# Reading the interface between a nanobody and an octanoyltransferase

The target is an octanoyltransferase from Agaricomycetes: MLPILTHTFRRPLPYLPTLLAQNKIHAFQLENRRVDPDGTPDVVLLLEHRPVYTAGRRQKLDDLEVERDRLQGIGADWVQTDRGGQTTYHGPGQLTVYPLLDIGRNKVPIRDYICNLELSLREHLKIHYKLTHYPSEHTGVFLSPDEKIASIGVHVRHRLTTHGIAMNITKEPTAWFDQVVACGLDGVRAASIEGASGKHVSVPQEAQKFAEIFSKKMGRDLRPLDESHPAIWDIVQDLEQKALAAGPWHNKPTTFR

The starting binder is a nanobody, numbered sequentially along its chain: QLQLVESGGGLVQPGGSLRLSCEASGFTFSLGKMGWYRQAPGKQRELVAFISRFDTPIYADSVKGRFTISRDNAKNTVYLQMNSLRPEDTAIYYCAALAGIDGETRYYWGKGTPVTVSS

Computed backbone of the complex, before any changes:
């Protein structure tokens, strides 16, 4: 079985260019699968985003503009999506992992794929930090009824996956999450590994540790993406360049001085 | 069910002060996010101040240092202390709350309280 090609980004990524890069990799995988069904590579992207709120469709357009203006005003990017649902946050201090896998070729049902993502998150927390998950009826990983440390949101088209998971590593995401009512779950606050464990942590180190657990849970070896896969390599390098060009970002929401 | 009732508006001279209040009902105040918006004649509604459920305030640049938002969970009330008022602060001031209802995030608005800053 071919290894999964990995890339870990060194700079926080702007959300919309990253979404477009996922879509370009998806299109390549879909097209190449027609001519080389067993040789089309699976890809996993590991990253942080620049501070961004992503919004689904709301019942009222005026409320969407009010929310957008408020959230942009505190120093985050804002991206409107067509999906139903609620505003969520990505940004520095949060590890985001986008597995771009052919689950049809690998004979992995969607439900099992989602379960493997959840198990990877739970094992990471337990093995490295002795943090035991709280069983919740809601999607994601909770540490208590009102503390959510990781989210799972996948999209599957033509048996190819996009999106994935986000796990809060440092304390920084908490202040940004405090600015929205995520998922209609009043009283749920974003937790983080730093907050729950009291340990010094970094997203790059956690990305490496998580990748090893993910490899085991998927039963797949990982290999760094390089120039030997030029179509995917060029997409990822363009995204690296866009991240470099995007400039500085805010480390926390703007607050009263 | 959810209702927001503003009070404390009125006429004041430049350099004066007002304290606006907004009492919430049908809503768990400690779980909600609340703020103040204003709308002057012929202008779009704009953010004045917003306070998270963890008491973290955010202000528009035009009011920073002059206005202070706070909340009192025991009274289900959010306040806006407005100092050093200017004629450009003249507007209808609306209380706003952000709540999760039926699995969706929605904004709720009060009826507004007028504030006039004039000699």
């Amino acid at each position: 079985m071919l290894p999964i090609l990995t890339h870990t980004f060194r700079r926080p990524l702007p959300y919309l260019p990253t979404l477009l890069a996922q879509n370009k990799i998806h299109a390549f995988q879909l097209e190449n699968r027609r001519v080389d069904p067993d040789g089309t590579p699976d890809v996993v992207l590991l990253l942080e985003h620049r501070p961004v709120y992503t919004a689904g469709r709301r019942q009222k357009l005026d409320d969407l503009e009010v929310e957008r203006d408020r959230l942009q005003g505190i120093g985050a990017d804002w991206v409107q999506t067509d999906r139903g649902g609620q505003t969520t946050y990505h940004g520095p201090g949060q590890l985001t992992v986008y597995p771009l896998l052919d689950i049809g070729r690998n004979k992995v049902p969607i439900r099992d794929y989602i379960c493997n993502l959840e198990l990877s998150l739970r094992e990471h927390l337990k093995i490295h930090y002795k943090l035991t998950h709280y069983p919740s009826e809601h999607t994601g990983v909770f540490l208590s009824p009102d503390e959510k440390i990781a989210s799972i949101g996948v999209h599957v088209r033509h048996r190819l996956t996009t999106h994935g998971i986000a796990m809060n590593i440092t304390k920084e995401p908490t202040a940004w999450f405090d600015q929205v009512v995520a998922c209609g779950l009043d009283g749920v606050r974003a937790a983080s590994i730093e907050g729950a464990s009291g340990k010094h942590v970094s997203v790059p180190q956690e990305a490496q540790k998580f990748a090893e657990i993910f490899s085991k849970k998927m039963g797949r070896d990982l290999r760094p993406l390089d120039e030997s896969h030029p179509a995917i390599w060029d997409i990822v390098q363009d995204l690296e360049q866009k991240a470099l060009a995007a400039g500085p970002w805010h480390n926390k929401p703007t607050t009263f001085r | 069910q959810l209702q927001l009732v503003e009070s404390g508006g009125g006429l004041v001279q430049p350099g004066g002060s007002l304290r606006l209040s907004c009492e919430a009902s049908g809503f768990t105040f400690s779980l909600g996010k609340m703020g103040w918006y204003r709308q002057a004649p012929g202008k779009q509604r704009e953010l004045v101040a917003f306070i998270s459920r963890f008491d973290t305030p955010i202000y528009a640049d035009s009011v920073k240092g002059r206005f202070t938002i706070s909340r009192d969970n025991a009274k289900n009330t959010v306040y806006l202390q407005m100092n050093s008022l200017r004629p450009e602060d003249t507007a209808i001031y609306y209380c706003a709350a952000l709540a999760g209802i039926d699995g969706e995030t929605r904004y709720y608005w009060g009826k507004g309280t007028p504030v006039t800053v004039s000699s």

All structures and outcomes here come from computational predictions of the interface, not from measurements.

## The CDR2 and CDR3 loops

The first variant is F54Y/T105W. The binder's F54, in CDR2, rests against target D178 and R189, while T105, in CDR3, only grazes target V181. Does the pair strengthen or weaken the complex?

Prediction: It weakens it, so the starting design remains the parent sequence, the one on which variants are built. No reliable binding arrangement emerges. Both side chains grow, so crowding is possible, but neither change can be singled out.

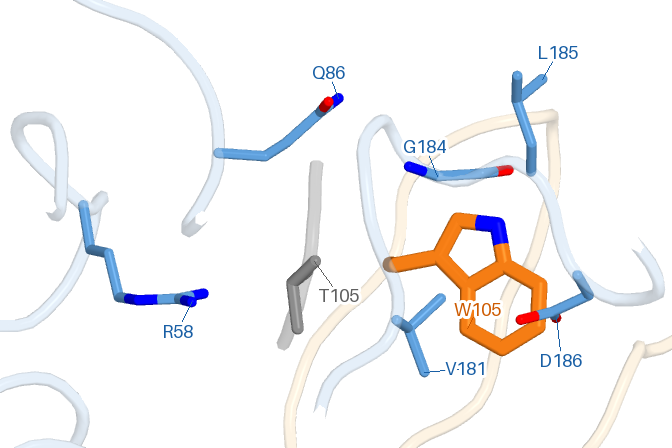
T105W laid onto the parent's pose near target R58, V181 and D186, with the old side chain gray, the new one orange and target residues blue. These views use one predicted model apiece and draw its polar contacts as dashes; the discussion ignores those that don't recur across predictions.

The binder's D55, in CDR2, has no consistent contact with the target. Is it fair to say that D55G outperforms the parent sequence?

Prediction: Yes, and D55G is carried forward. Glycine makes no consistent contact either, but binder R53 gains a hydrogen bond to the backbone of target D186, and binder I58 meets target R70. Binder K33 loses its hydrogen bond to the backbone of target D178. The benefit is probably indirect, from a freer loop or the removal of a negative charge.

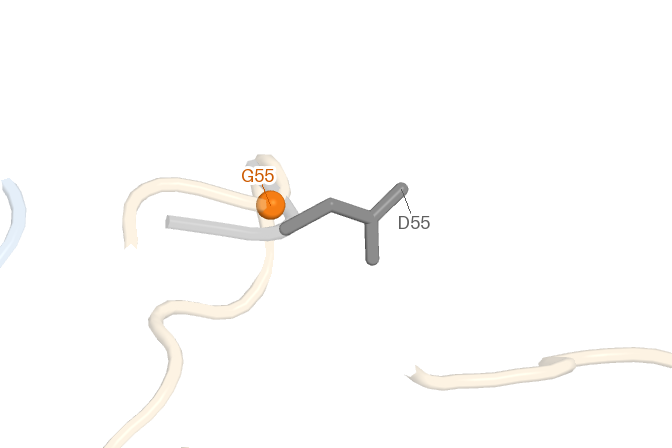
D55G, with no target residue close enough to be drawn.

In CDR3, Y107 lies along target helix residues D63, V66 and E67. It hydrogen-bonds to target E67 and R70 and, through its backbone, to D63. If the budget covers only variants that improve binding, does Y107L qualify?

Prediction: It doesn't; binding falls sharply, and the nanobody has no dependable placement. Leucine is hydrophobic but lacks the ring and hydroxyl that appear to suit this partly charged surface.

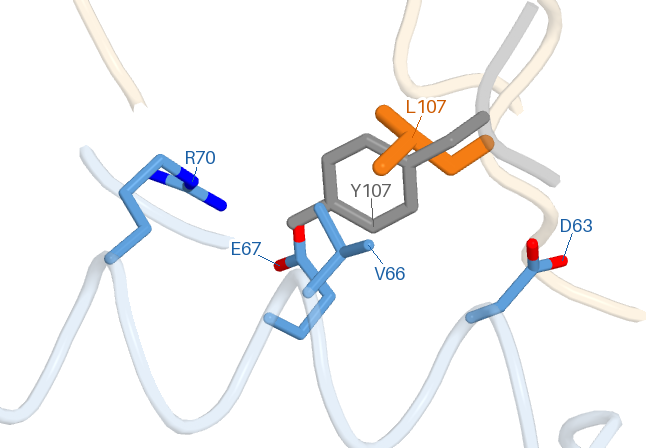
Y107L beside target D63, V66, E67 and R70.

Binder P57, in CDR2, sits against target F256, and binder T105 now brushes target R58 and D63. What does P57M/T105Q do to the strength of the complex?

Prediction: It strengthens it, and both changes join the parent sequence. M57 lies against target R257, their backbones hydrogen-bonded, and Q105 reaches target V181. Replacing proline frees a backbone NH, and glutamine extends farther than threonine. Either could help, and this variant does not separate them.

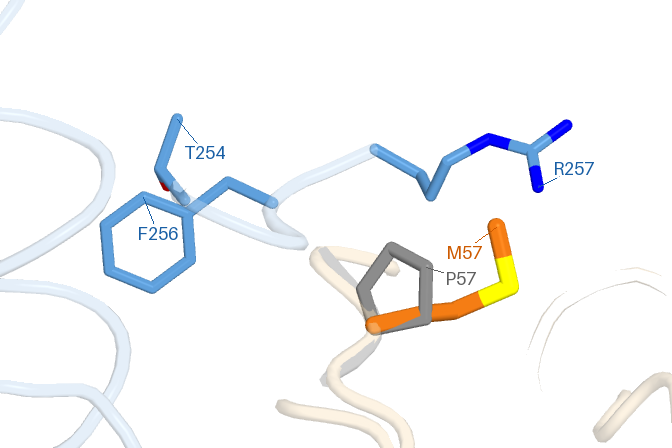
P57M beside target T254, F256 and R257.

Return to binder Y107, still engaged with target D63, V66, E67 and R70. Does Y107W strengthen or weaken the complex?

Prediction: It weakens it greatly, leaving no well-defined arrangement. An aromatic ring alone seems insufficient, perhaps because tryptophan is bulkier and cannot reproduce tyrosine's hydrogen-bonding geometry.

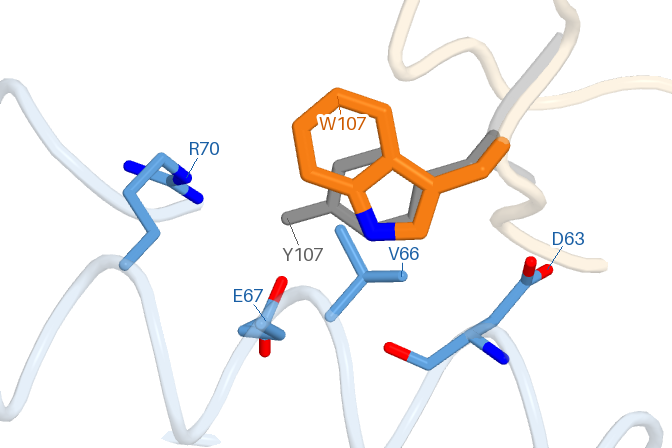
Y107W laid onto the parent's pose near target D63, V66, E67 and R70.

## The surfaces around target R70 and D178

Binder K33, in CDR1, contacts target Q179 and V180. Binder R106, in CDR3, forms a salt bridge with target D63 while lying against the like-charged target K60. Can we say that K33H/R106Q outperforms the parent sequence?

Prediction: No, it underperforms by a wide margin. Although binder L47 gains contact with target R70, H33 only skims target D178, V180 and V181, and Q106 scarcely reaches K60 and D63. The lost salt bridge, the looser packing or both may be responsible.

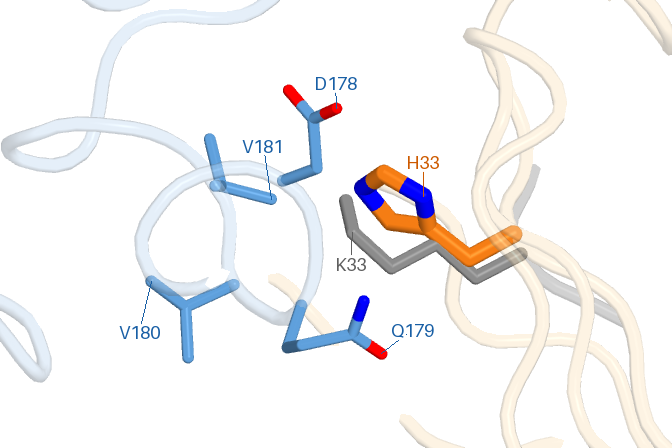
K33H beside target D178, Q179, V180 and V181.

F54Y/Y107T alters the binder's ring against target D178 and R189 along with its ring on the target helix from D63 to R70. Does it earn a place in a budget reserved for better binders?

Prediction: It doesn't; binding drops steeply, and no trustworthy placement is found. Threonine keeps a hydroxyl but is probably too short to stand in for tyrosine, though F54Y may share the blame.

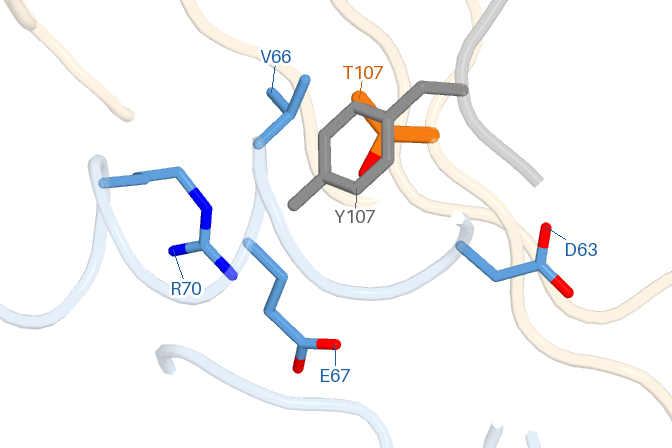
Y107T beside target D63, V66, E67 and R70.

Binder S52, in CDR2, touches target D178, while binder Y107 hydrogen-bonds to target D63, E67 and R70. What does S52E/Y107E do to the complex?

Prediction: It weakens it severely. The binding arrangement is too uncertain for contacts to be read. Each change puts a negative charge where the parent faces acidic residues, so repulsion is plausible, on top of the missing tyrosine ring.

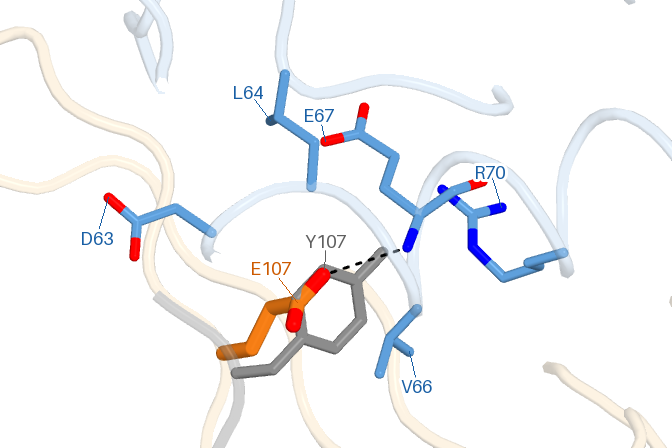
Y107E beside target D63, L64, V66, E67 and R70.

In CDR2, T56 nestles among target A175, D178 and F256 and hydrogen-bonds to D178. Does T56Y make the complex stronger or weaker?

Prediction: Much weaker. The nanobody shifts, with Y56 touching target A175 and P253 and hydrogen-bonding to the P253 backbone. Binder K33 and L47 gain contacts, but M57 loses its backbone bond to target R257, and I58 leaves target R70 and F256. Tyrosine seems too large to fit without displacing its neighbors.

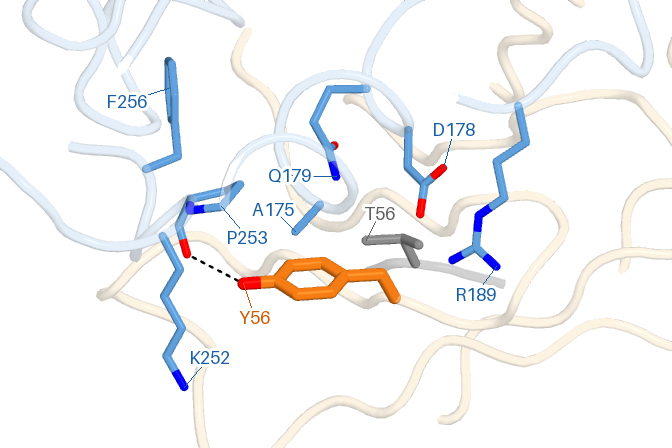
T56Y among target A175, D178, P253 and F256.

The binder's F50, also in CDR2, leans on target R70. Is it true that F50Y binds better than the parent sequence?

Prediction: No, it does far worse, with no reliable fit to the target. Only a hydroxyl is added, so the ring's tip may lack room or a partner for a polar group.

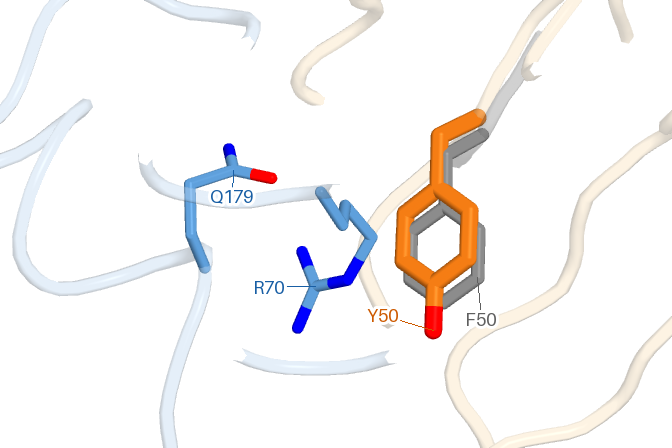
F50Y beside target R70 and Q179.

F54N puts a small polar amide in place of the binder's ring against target D178 and R189. If only gains in binding are worth paying for, does it qualify?

Prediction: It doesn't; binding declines greatly, and the nanobody's position becomes uncertain. Charged side chains such as arginine also offer flat and nonpolar surfaces, which phenylalanine probably covers better than asparagine.

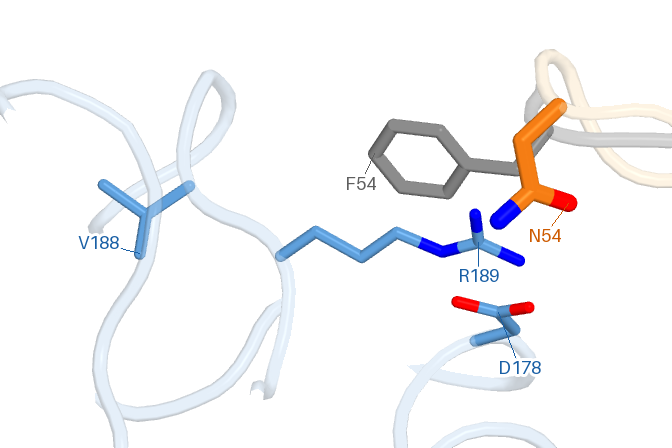
F54N laid onto the parent's pose near target D178, V188 and R189.

## The target stretch from D178 to R189

Back in CDR1, binder K33 rests on target Q179 and V180. How does K33L affect the strength of the complex?

Prediction: It strengthens it greatly, and K33L enters the parent sequence. L33 settles against target Q179 and V181, binder L98 joins it on V181, and binder L31 meets target D186, although M57 loses its backbone bond to target R257. A branched nonpolar side chain likely suits this valine-lined patch better than a lysine with no salt bridge.

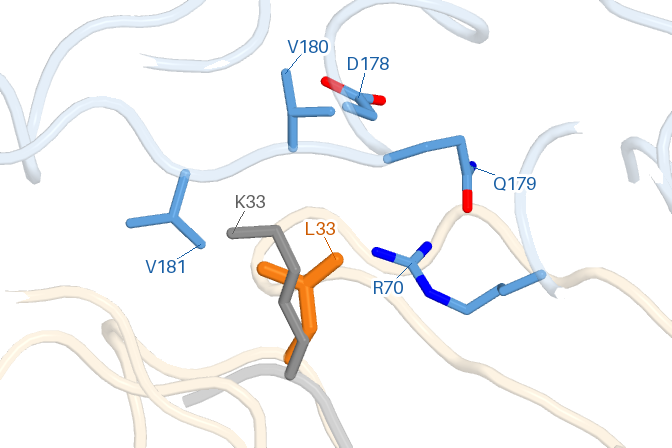
K33L beside target R70, D178, Q179, V180 and V181.

In this new parent, binder F54 still covers target D178 and R189. Does F54L strengthen or weaken the complex?

Prediction: It weakens it. L54 keeps D178 but loses R189, and the nanobody moves. Binder S52 and Q105 gain hydrogen bonds to target D178 and T87 respectively, but R53 loses its bond to target D186, and T56 its packing against target A175 and D178. Hydrophobicity without a broad ring seems inadequate here.

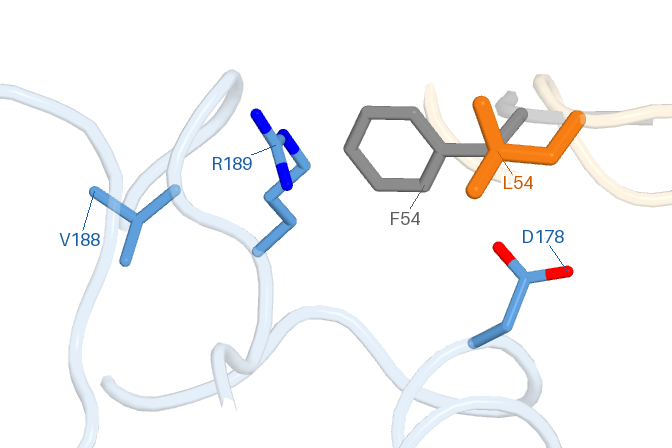
F54L beside target D178, V188 and R189.

Binder Q105 touches target V181 and hydrogen-bonds through its backbone to target R58. F54N/Q105E changes it together with the ring on target D178 and R189. Does this variant outperform the parent sequence?

Prediction: No, it falls far short. N54 hardly reaches D178, and binder L31 and R53 lose interactions with target D186. E105 keeps V181 and bonds to its backbone, but sits near the like-charged target E67. F54N was damaging alone and may explain the drop, leaving the effect of Q105E unclear.

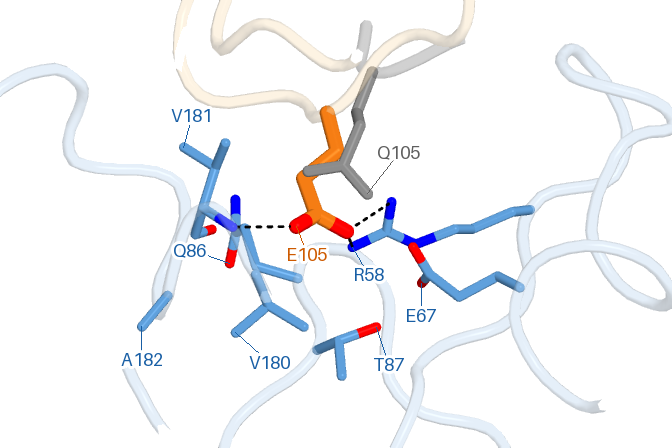
Q105E among target R58, E67, T87 and V181.

## The contacts near target Q59 and the C-terminal tail

In CDR3, E104 lies against target Q59, next to binder Q105 with its contacts to target R58 and V181. On a budget limited to stronger binders, does E104T/Q105Y make the cut?

Prediction: It doesn't; binding is about flat, and the parent sequence stays. T104 only grazes Q59, while Y105 touches target V181 and D186 and hydrogen-bonds to D186. Binder L47 and Y59 gain contacts with target F256, but T56 loses target A175 and F256, and I58 loses target R70. The gains and losses may cancel.

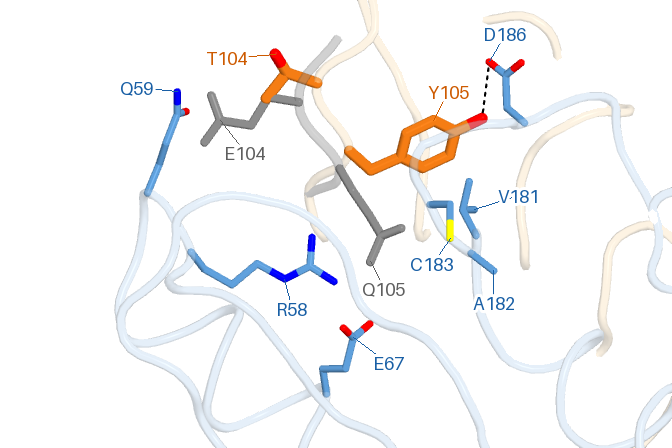
E104T/Q105Y beside target R58, Q59, V181 and D186.

Binder I58, in CDR2, spans target R70, I74 and F256. What does I58T do to the strength of the complex?

Prediction: Nothing notable, and the change is not kept. T58 retains I74 and F256, while binder framework residues L47 and Y37 pick up target R70 and V66 respectively. Binder R53 loses its bond to target D186. Threonine, branched like isoleucine, seems to preserve enough of the shape.

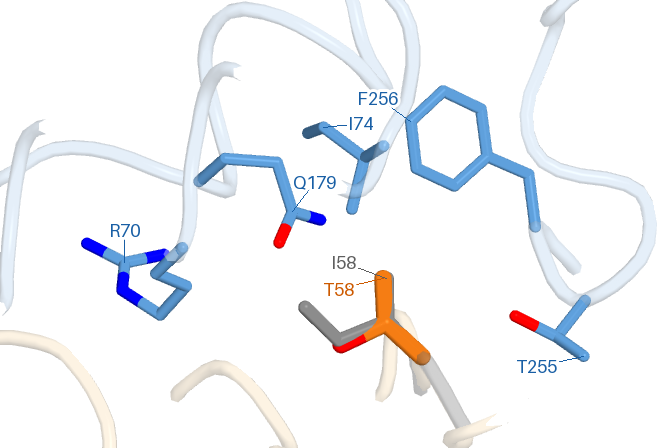
I58T beside target R70, I74 and F256.

Binder M57 lies against R257 at the target's C-terminus, and M57P restores the starting residue. Does that strengthen or weaken the complex?

Prediction: It weakens it, so methionine stays. P57 only brushes target Q179 and P253 to T255, and binder T56 and I58 both lose target F256. With this position isolated, methionine is favored in its own right, perhaps because rigid proline fits the target's tail poorly.

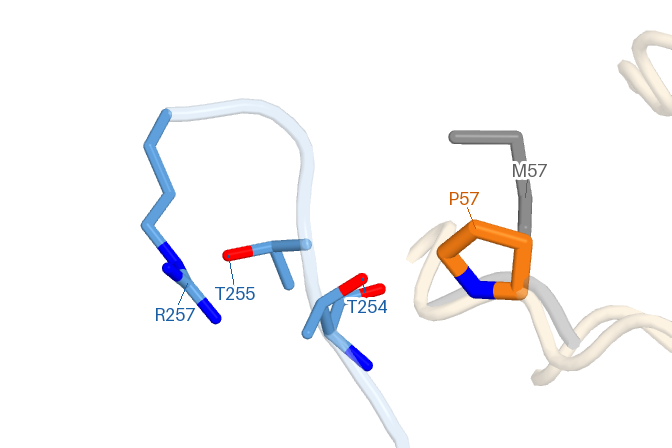
M57P beside target T254, T255 and R257.

## The whole interface

The best design carries K33L/D55G/P57M/T105Q. It is predicted to bind far better than the starting nanobody, and its interface is modelled with confidence.

Its sequence is: QLQLVESGGGLVQPGGSLRLSCEASGFTFSLGLMGWYRQAPGKQRELVAFISRFGTMIYADSVKGRFTISRDNAKNTVYLQMNSLRPEDTAIYYCAALAGIDGEQRYYWGKGTPVTVSS

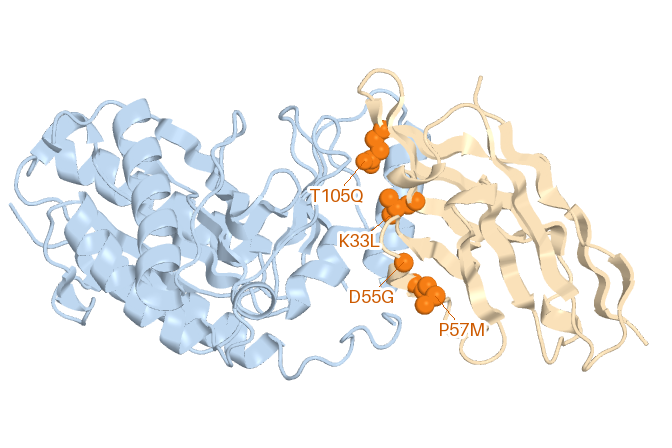
The final complex, with the target pale blue, the binder pale orange and side chains that differ from the start as orange spheres.

What, then, does this target want from a binder? The predictions favor specific aromatic residues: tyrosine at binder position 107 along the target helix from D63 to R70, phenylalanine at 50 against target R70, and phenylalanine at 54 against target D178 and R189. Every variant that replaces one of them is predicted to bind worse.

Around these, they favor nonpolar leucine at 33 beside target V181, glycine at 55, compact threonine at 56 bonding to target D178, and methionine at 57 against the target's tail. Position 58 accepts isoleucine or threonine. Positions 104 and 105 show some latitude, though glutamine at 105 has no separately established benefit.

The predictions argue against bulk at 56, proline at 57 and an added hydroxyl at 50. More tentatively, since the evidence comes from paired changes, they also disfavor acidic side chains facing target D63, E67 or D178.